# Designing a minibinder against Nuclear receptor 2C2-associated protein

The target is Nuclear receptor 2C2-associated protein from Neoptera, possibly a single domain of it. Its site is built mostly from loops that mix hydrophobic side chains, glycines and charged groups.

Target sequence: MNILTKVKYSCRVSSVLNKDVKQHGKQFMFDTREETSWNSDEGTPQFITLSLEEPQKVSGFSFQFQGGFSGQKSELIMYSADGAQIHQEPFYPEDINSPQVFPIAESVREKACSKLKFVFESSTDLFGRIIVYDLQLLG

Starting binder, 73 residues: QSVLEKYTAEEIKNMSSEEKDKLLDEVAKEIKELGIEDDPSKKYGLIKIKGYKVRFRMVDGEPKVLSISAAQN

Co-folded model of the target and the binder:
């Protein structure tokens, strides 16, 4: 079940291709339209930060990338409401177009999380761009 | 014969903006010379050139290179 349909949140991204928020902005990761996506600019690292208005227990997350613009060496960082980091773990997406689900470590699933940061240290694109059609938090 | 054969993936990753623009222009010319068009049912055309995957889109009859990634075999 996607937590983002049940809780108020805000999102920040590291960059937007050509600063064209209208065509490539962060909102396109959450609009449930298959043809729209967030497109980062060139360079590494790229990141997405989700801030939740109310703390949530998170069991996993789902990304749908564009093949050729997928995260490679990637990290999840989780924070509690007071801003303390409560967890960090790596994840390694496949370079495919279909949605991919990533469970998080069981040891943190019972902890309330107020902010999640997804850091893409590298991309399958040699110039570092990331393209995301859909991002979900699972709980 | 491809310009991409002149470089390693690491060299491509470390190119300056000017070097990247020149490389992408040369790759676009190679795609045009091969006569390959993207598949309109897919978001991007894909071609493999000597250990690289090159994604492109046709814009007004001209190929535009969108990404270069290392091919996995």
């Amino acid at each position: 079940m996607n937590i983002l349909t049940k809780v108020k949140y805000s999102c920040r991204v590291s960059s937007v291709l050509n600063k064209d928020v209208k065509q490539h902005g962060k909102q396109f990761m959450f609009d449930t339209r298959e043809e729209t996506s967030w497109n980062s600019d060139e360079g590494t690292p790229q990141f997405i930060t989700l801030s939740l208005e109310e703390p949530q227990k998170v069991s996993g997350f789902s990304f749908q990338f564009q093949g050729g613009f997928s995260g490679q060496k990637s990290e999840l960082i989780m924070y509690s409401a007071d801003g303390a980091q409560i967890h960090q773990e790596p994840f390694y997406p496949e370079d495919i177009n279909s949605p991919q689900v990533f469970p998080i470590a069981e040891s943190v699933r019972e902890k309330a999380c107020s902010k999640l940061k997804f850091v893409f240290e590298s991309s399958t694109d040699l110039f570092g761009r990331i393209i995301v059609y859909d991002l979900q938090l699972l709980g | 014969q491809s310009v991409l054969e002149k470089y390693t993936a690491e060299e491509i990753k470390n190119m300056s903006s000017e070097e990247k623009d020149k490389l992408l222009d040369e790759v676009a010319k190679e795609i045009k010379e091969l006569g390959i068009e993207d598949d309109p049912s897919k978001k991007y055309g894909l071609i493999k050139i000597k250990g690289y995957k090159v994604r492109f889109r046709m814009v007004d009859g001209e190929p535009k290179v969108l990404s270069i990634s290392a091919a996995q075999n």

At the start, the binder's first two helices rest against target L126 and F127, while its second and third strands reach target G67 to F69 and T124 to L126.

All structures and outcomes here come from computation, with no experimental measurement behind them. Each step changes the template, meaning the best design so far, and is judged against it. Residues belong to the binder unless marked as the target's.

## Step 1

What does Y52F, in strand 2, do?

Result: The change is predicted to be harmless, but gains nothing and is not kept. Either ring lies against target L126, suggesting that the hydroxyl matters little.

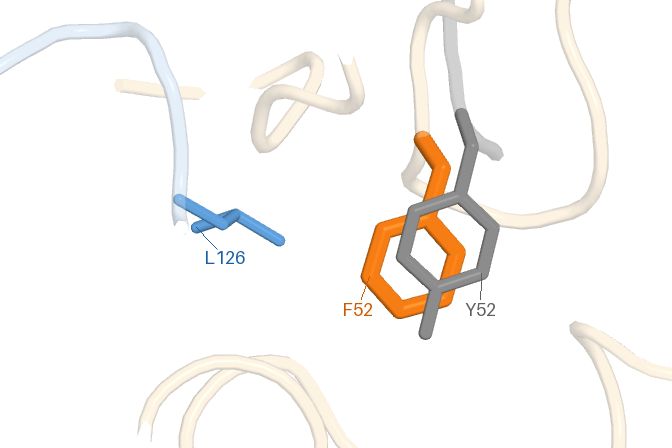
Y52F beside target L126, with the old side chain gray, the new one orange and the target blue. In every panel, a dashed line is a polar contact in that particular model; only those that persist from model to model count as bonds in the text.

## Step 2

How do I12L, K20A, Y44F and L66A fare together?

Result: The set is computed to be unfavorable. In the template, I12 in helix 1 touches target L126 and F127, and K20 in helix 2 forms a salt bridge with target E42. Loop residue Y44 meets target Q66, while L66 in strand 3 grazes the site. The variant has no reliable placement, and no single change can be blamed.

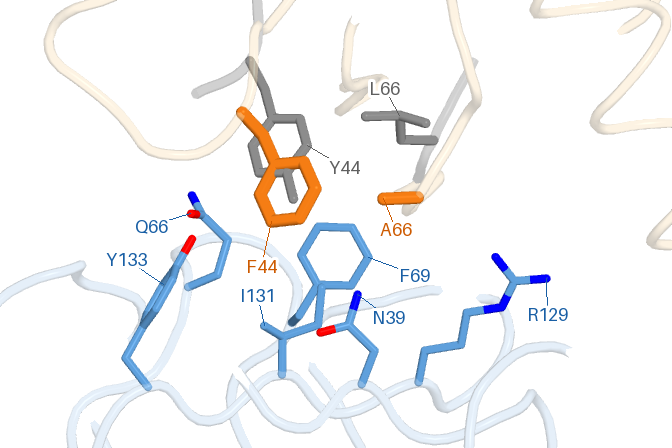
Y44F and L66A with target N39, Q66, F69, R129, I131 and Y133.

## Step 3

What follows from I12M, K20I, K43Q and S67D?

Result: They are predicted to be harmful, and the binder's position becomes uncertain. Isoleucine cannot keep K20's salt bridge. S67, in strand 3, lies against target F69 and D125, so an aspartate there may also be repelled by the neighboring acid.

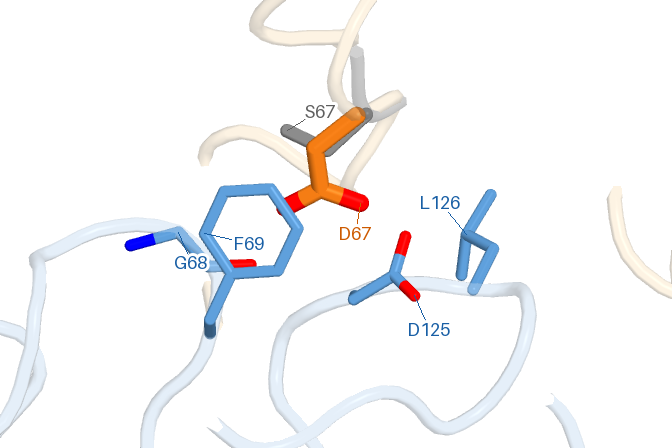
S67D laid onto the template's pose, near target G68, F69, D125 and L126.

## Step 4

Does the loop change S41T matter?

Result: It is computed to be neutral, and the template stays. Neither side chain holds a steady target contact, and a new contact between S67 and target G68 brings no clear gain.

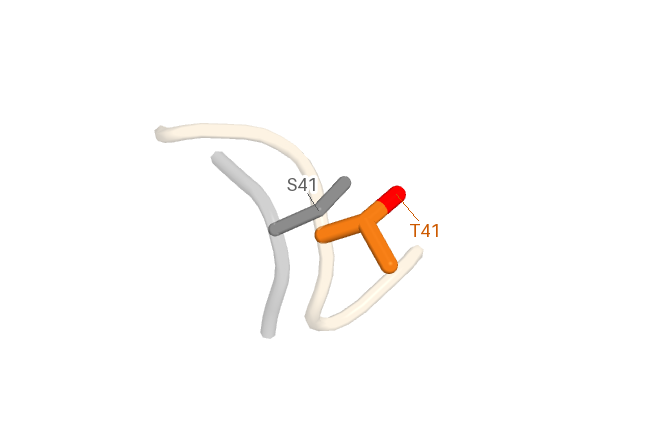
S41T, with no target residue close enough to draw.

## Step 5

What happens with Y52P and I68F, in strands 2 and 3?

Result: The pair is computed to be unfavorable, leaving no dependable pose. Both original residues touch target L126, and I68 also hydrogen-bonds to it, backbone to backbone. Proline may distort its strand, or phenylalanine may crowd that pairing.

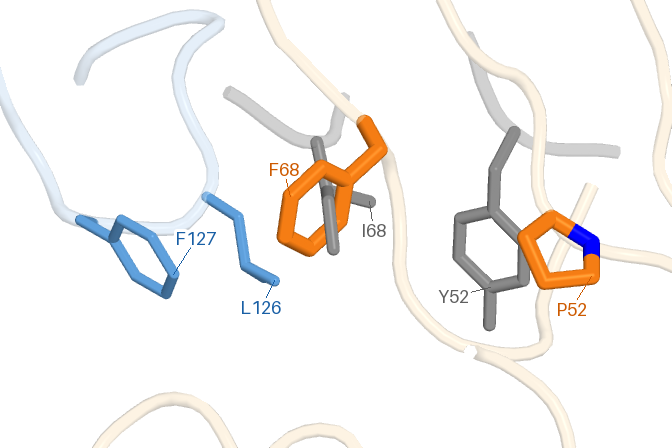
I68F and Y52P beside target L126 and F127.

## Step 6

How does the design respond to I12L, K20G, R55N and L66N?

Result: This combination is predicted to be harmful and cannot be placed with confidence. R55, in strand 2, hydrogen-bonds to the backbone of target G67, which the shorter asparagine may not reach. K20G removes the salt-bridging charge and could loosen helix 2.

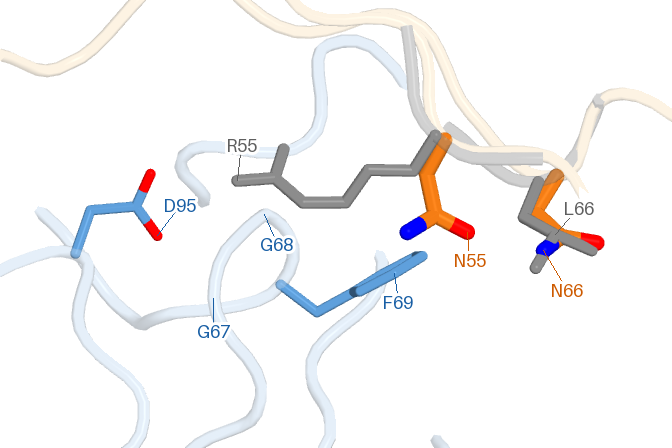
R55N and L66N laid onto the template's pose, near target G67, G68, F69 and D95.

## Step 7

What do A9P, K43P, I68Y and S69R do?

Result: Together they are computed to be unfavorable, with no clear docking. In the template, A9 and I68 touch target L126, K43 meets target Y133, and S69 meets target T124. Backbone strain from proline and crowding by the larger side chains are both plausible causes.

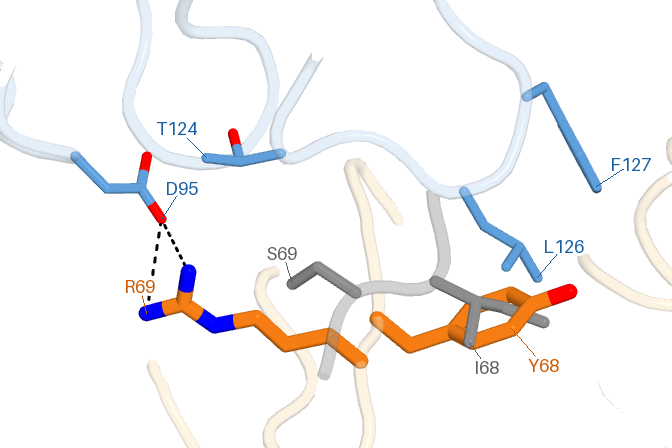
I68Y and S69R with target D95, T124, L126 and F127.

## Step 8

What is the effect of K13L, in helix 1?

Result: It is predicted to be harmful. K13 rests on target L126, whereas the variant has no trustworthy pose. Leucine would seem to suit a hydrophobic neighbor, so the contacts do not explain this.

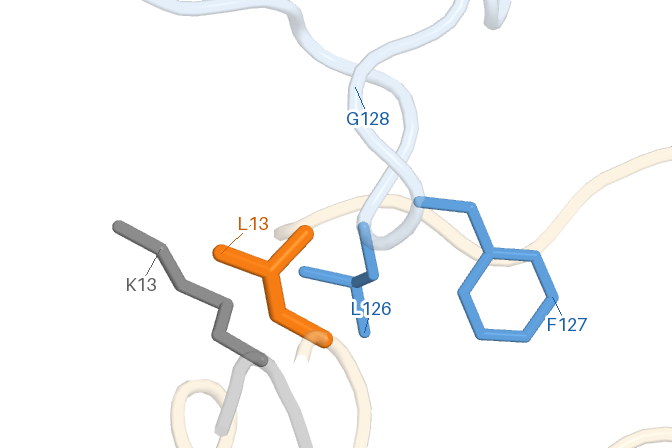
K13L near target L126, F127 and G128.

## Step 9

How does K20P fare in helix 2?

Result: The change is computed to be unfavorable, and the placement turns uncertain. Lysine lies along target F127 and pairs its charge with target E42. Proline lacks that reach and charge and tends to break helices, any of which could matter.

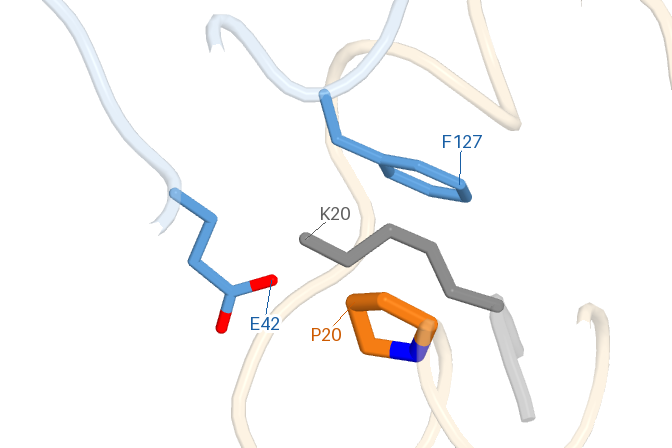
K20P beside target E42 and F127.

## Step 10

What comes of K43Y, in a loop, with R55M, in strand 2?

Result: The pair is computed to be strongly favorable and gives the new template. The binder shifts on the site. Position 43 leaves target Y133 for target Q23 and H24, while position 55 trades its hydrogen bond to target G67 for packing against target F69 and I131.

Elsewhere, L46 gains target Q66 and F69, and K42 hydrogen-bonds to target Y133. Y44, S67 and I68 lose their packing against target Q66, F69 and L126, respectively. Better hydrophobic cover of target F69 may explain the gain, though neither change is tested alone.

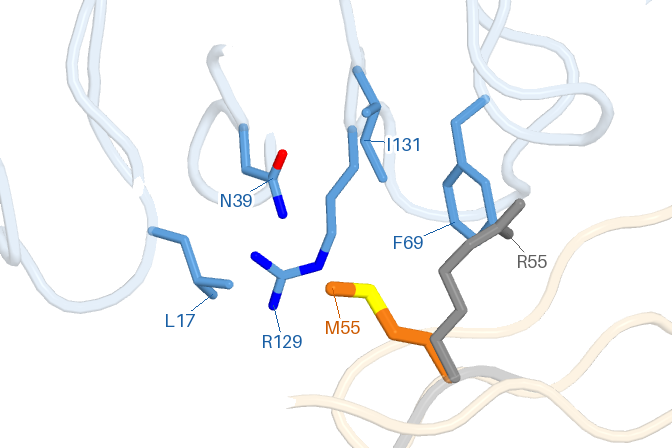
R55M, with the old binder laid onto the new pose, among target L17, N39, F69, R129 and I131.

## Step 11

How do the strand changes L46E, R57Q, L66I and S69T fare?

Result: They are predicted to be very harmful, and no convincing complex emerges. L46E puts a charge where leucine covers target Q66 and F69, a plausible cost. The branched side chains could also disturb hydrogen bonds from S69 to target G68 and T124, or from L66's backbone to target R129. R57 only brushes target N18.

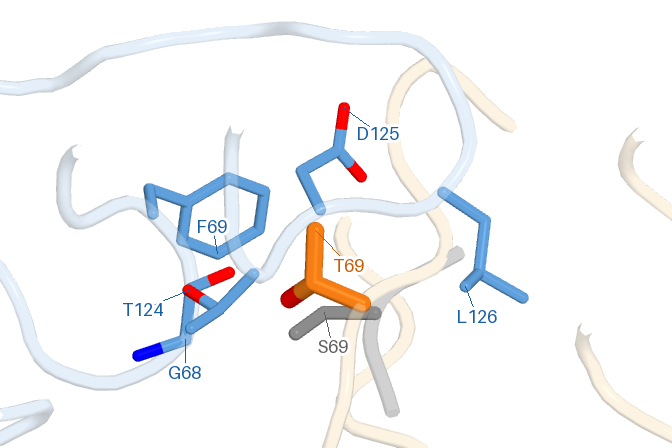
S69T laid onto the template's pose, near target G68, F69, T124, D125 and L126.

## Step 12

What does I12F do in helix 1?

Result: It is computed to be strongly unfavorable. Isoleucine fits against target L126 and F127, while the variant cannot be reliably positioned. The ring is probably too large or the wrong shape for this space.

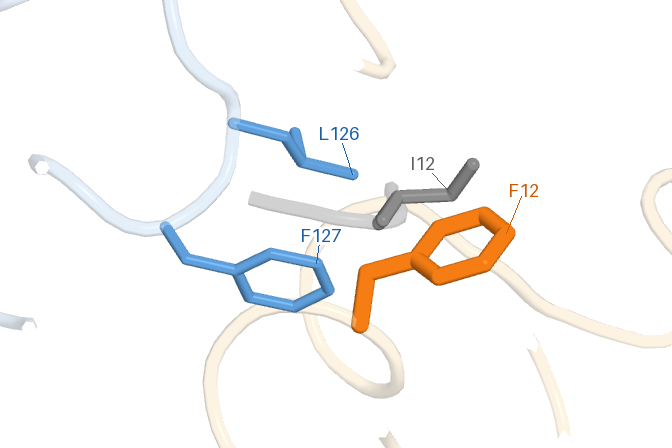
I12F beside target L126 and F127.

## Step 13

What about K53L, in strand 2?

Result: This change is predicted to be helpful and joins the template. Lysine hydrogen-bonds to the backbone of target G67 and leans on target F69, whereas leucine only skims that loop. The contacts do not account for the gain.

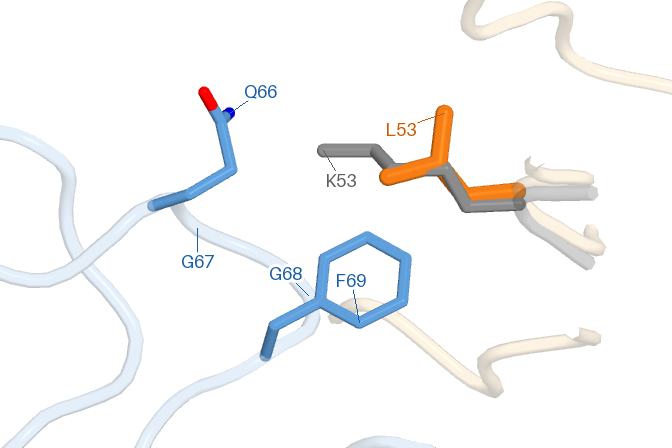
K53L with target Q66, G67, G68 and F69.

## Step 14

How does K48E, in strand 1, affect the design?

Result: The charge reversal is computed to be unfavorable. Neither residue touches the target steadily, so any cause is probably indirect, such as longer-range electrostatics.

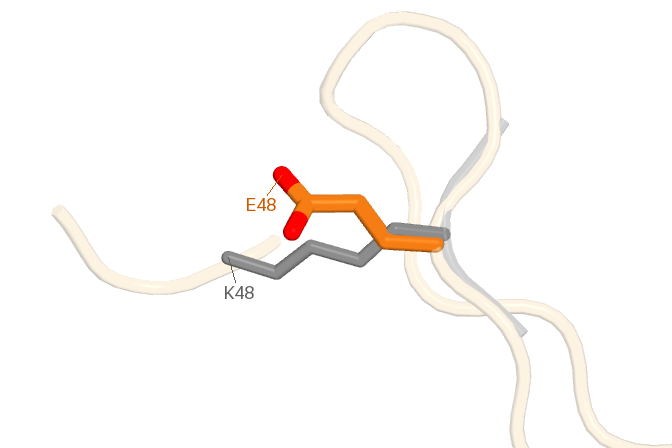
K48E, with no target residue near enough to show.

## Step 15

What happens when I12R accompanies Y44K?

Result: The pair is predicted to be very harmful, with no credible pose. I12R brings a charge to the hydrophobic contact with target L126 and F127. Y44K removes a ring that lightly touches target H24, Q66 and their neighbors. Either could be responsible.

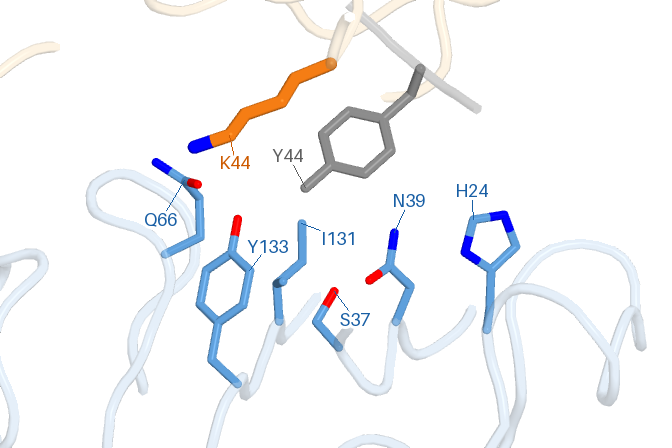
Y44K laid onto the template's pose, among target H24, S37, N39, Q66, I131 and Y133.

## Step 16

How do A9W, in helix 1, and A71S, in the terminal loop, combine?

Result: They are computed to be strongly unfavorable. W9 still touches target L126, and S71 adds hydrogen bonds to target G68 and D95, which alanine only grazes. Packing also grows around target H24 and F69. However, I12 loses target F127, Y52 loses target L126, and K20's salt bridge to target E42 breaks. The bulky tryptophan may be prying the helices away.

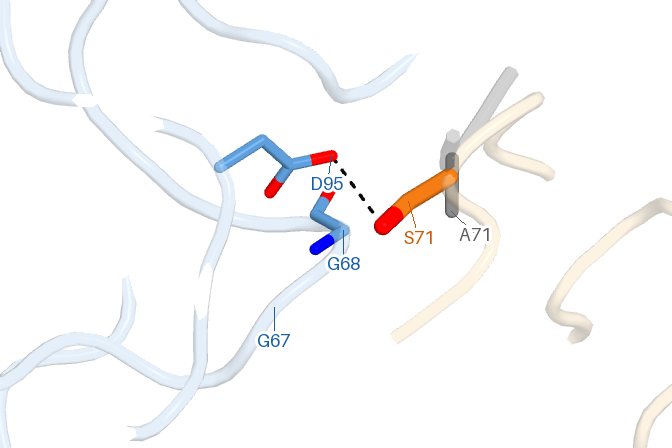
A71S near target G67, G68 and D95.

## Step 17

What do S17E, in helix 2, and the loop changes D38P, K50G and A71N do?

Result: The set is predicted to be helpful, and all four enter the template. N71 settles against target G67 and G68 and hydrogen-bonds to target D95, although K42 loses its bond to target Y133 and M55 leaves target I131. The other three make no steady target contact but could influence the fold, so N71 cannot take sole credit.

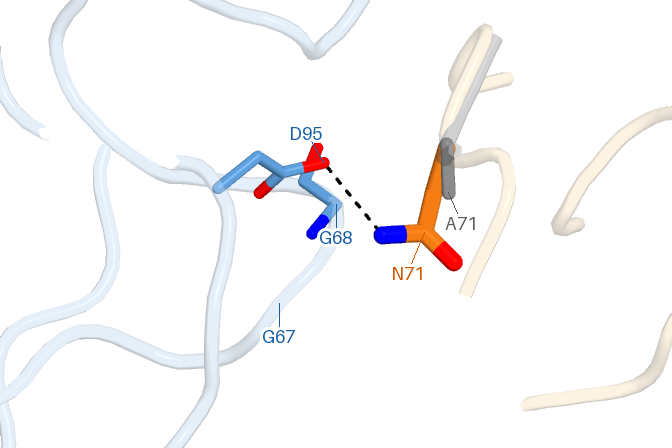
A71N near target G67, G68 and D95.

## Step 18

What does K48E do on this template?

Result: Here it is computed to be strongly unfavorable. Position 48 still has no lasting target contact. N71 gains a hydrogen bond to target G67, but A70 loses its backbone pairing with target T124, which suggests an indirect effect without establishing its cause.

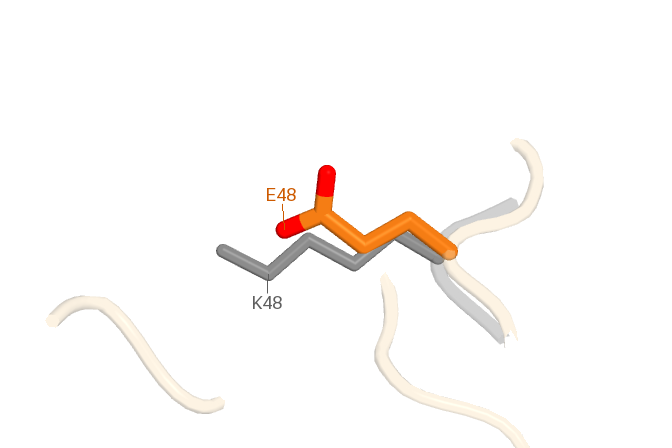
K48E, with no target residue within drawing range.

## The final design

The best design comes from step 17. It carries S17E, D38P, K43Y, K50G, K53L, R55M and A71N, and is predicted to be far better than the start, with a confidently modelled interface.

Final sequence: QSVLEKYTAEEIKNMSEEEKDKLLDEVAKEIKELGIEPDPSKYYGLIKIGGYLVMFRMVDGEPKVLSISANQN

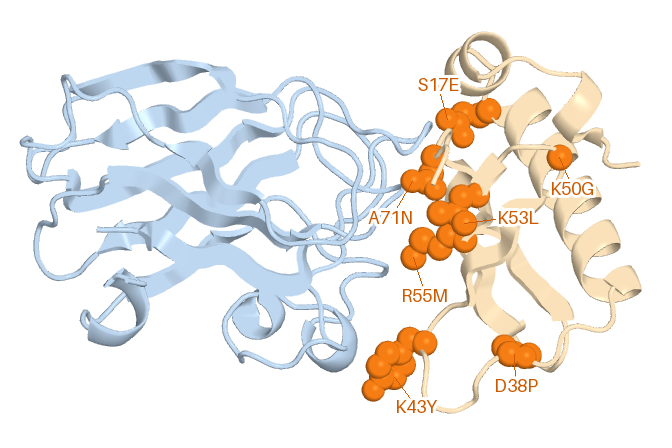
The final complex, with the target pale blue, the binder pale orange and side chains that differ from the start as orange spheres.

## What this target wants

The predictions favor closely fitted cover of two hydrophobic patches. Target L126 and F127 are met by a small A9, aliphatic I12, L24 and I68, and an aromatic ring at 52, while K20 spans target F127 and E42. Target F69 is met by nonpolar L46 and M55, and Y43 reaches target Q23 and H24. The largest gain comes from Y43 and M55 together, and leucine is preferred to lysine at 53.

Strand 3 and the following loop supply most of the hydrogen bonds. The backbones of L66, I68 and A70 engage target R129, L126 and T124, respectively. Compact polar side chains complete the network, with S67 bonding to target D125, S69 to target G68 and T124, and N71 to target D95.

The predictions disfavor phenylalanine at 12, leucine at 13, proline at 20 and glutamate at 48, even though the last makes no steady contact. With less certainty, since the changes come in groups, they also argue against bulk at 9 or 68, charge at 12 or 46, and other replacements of K20.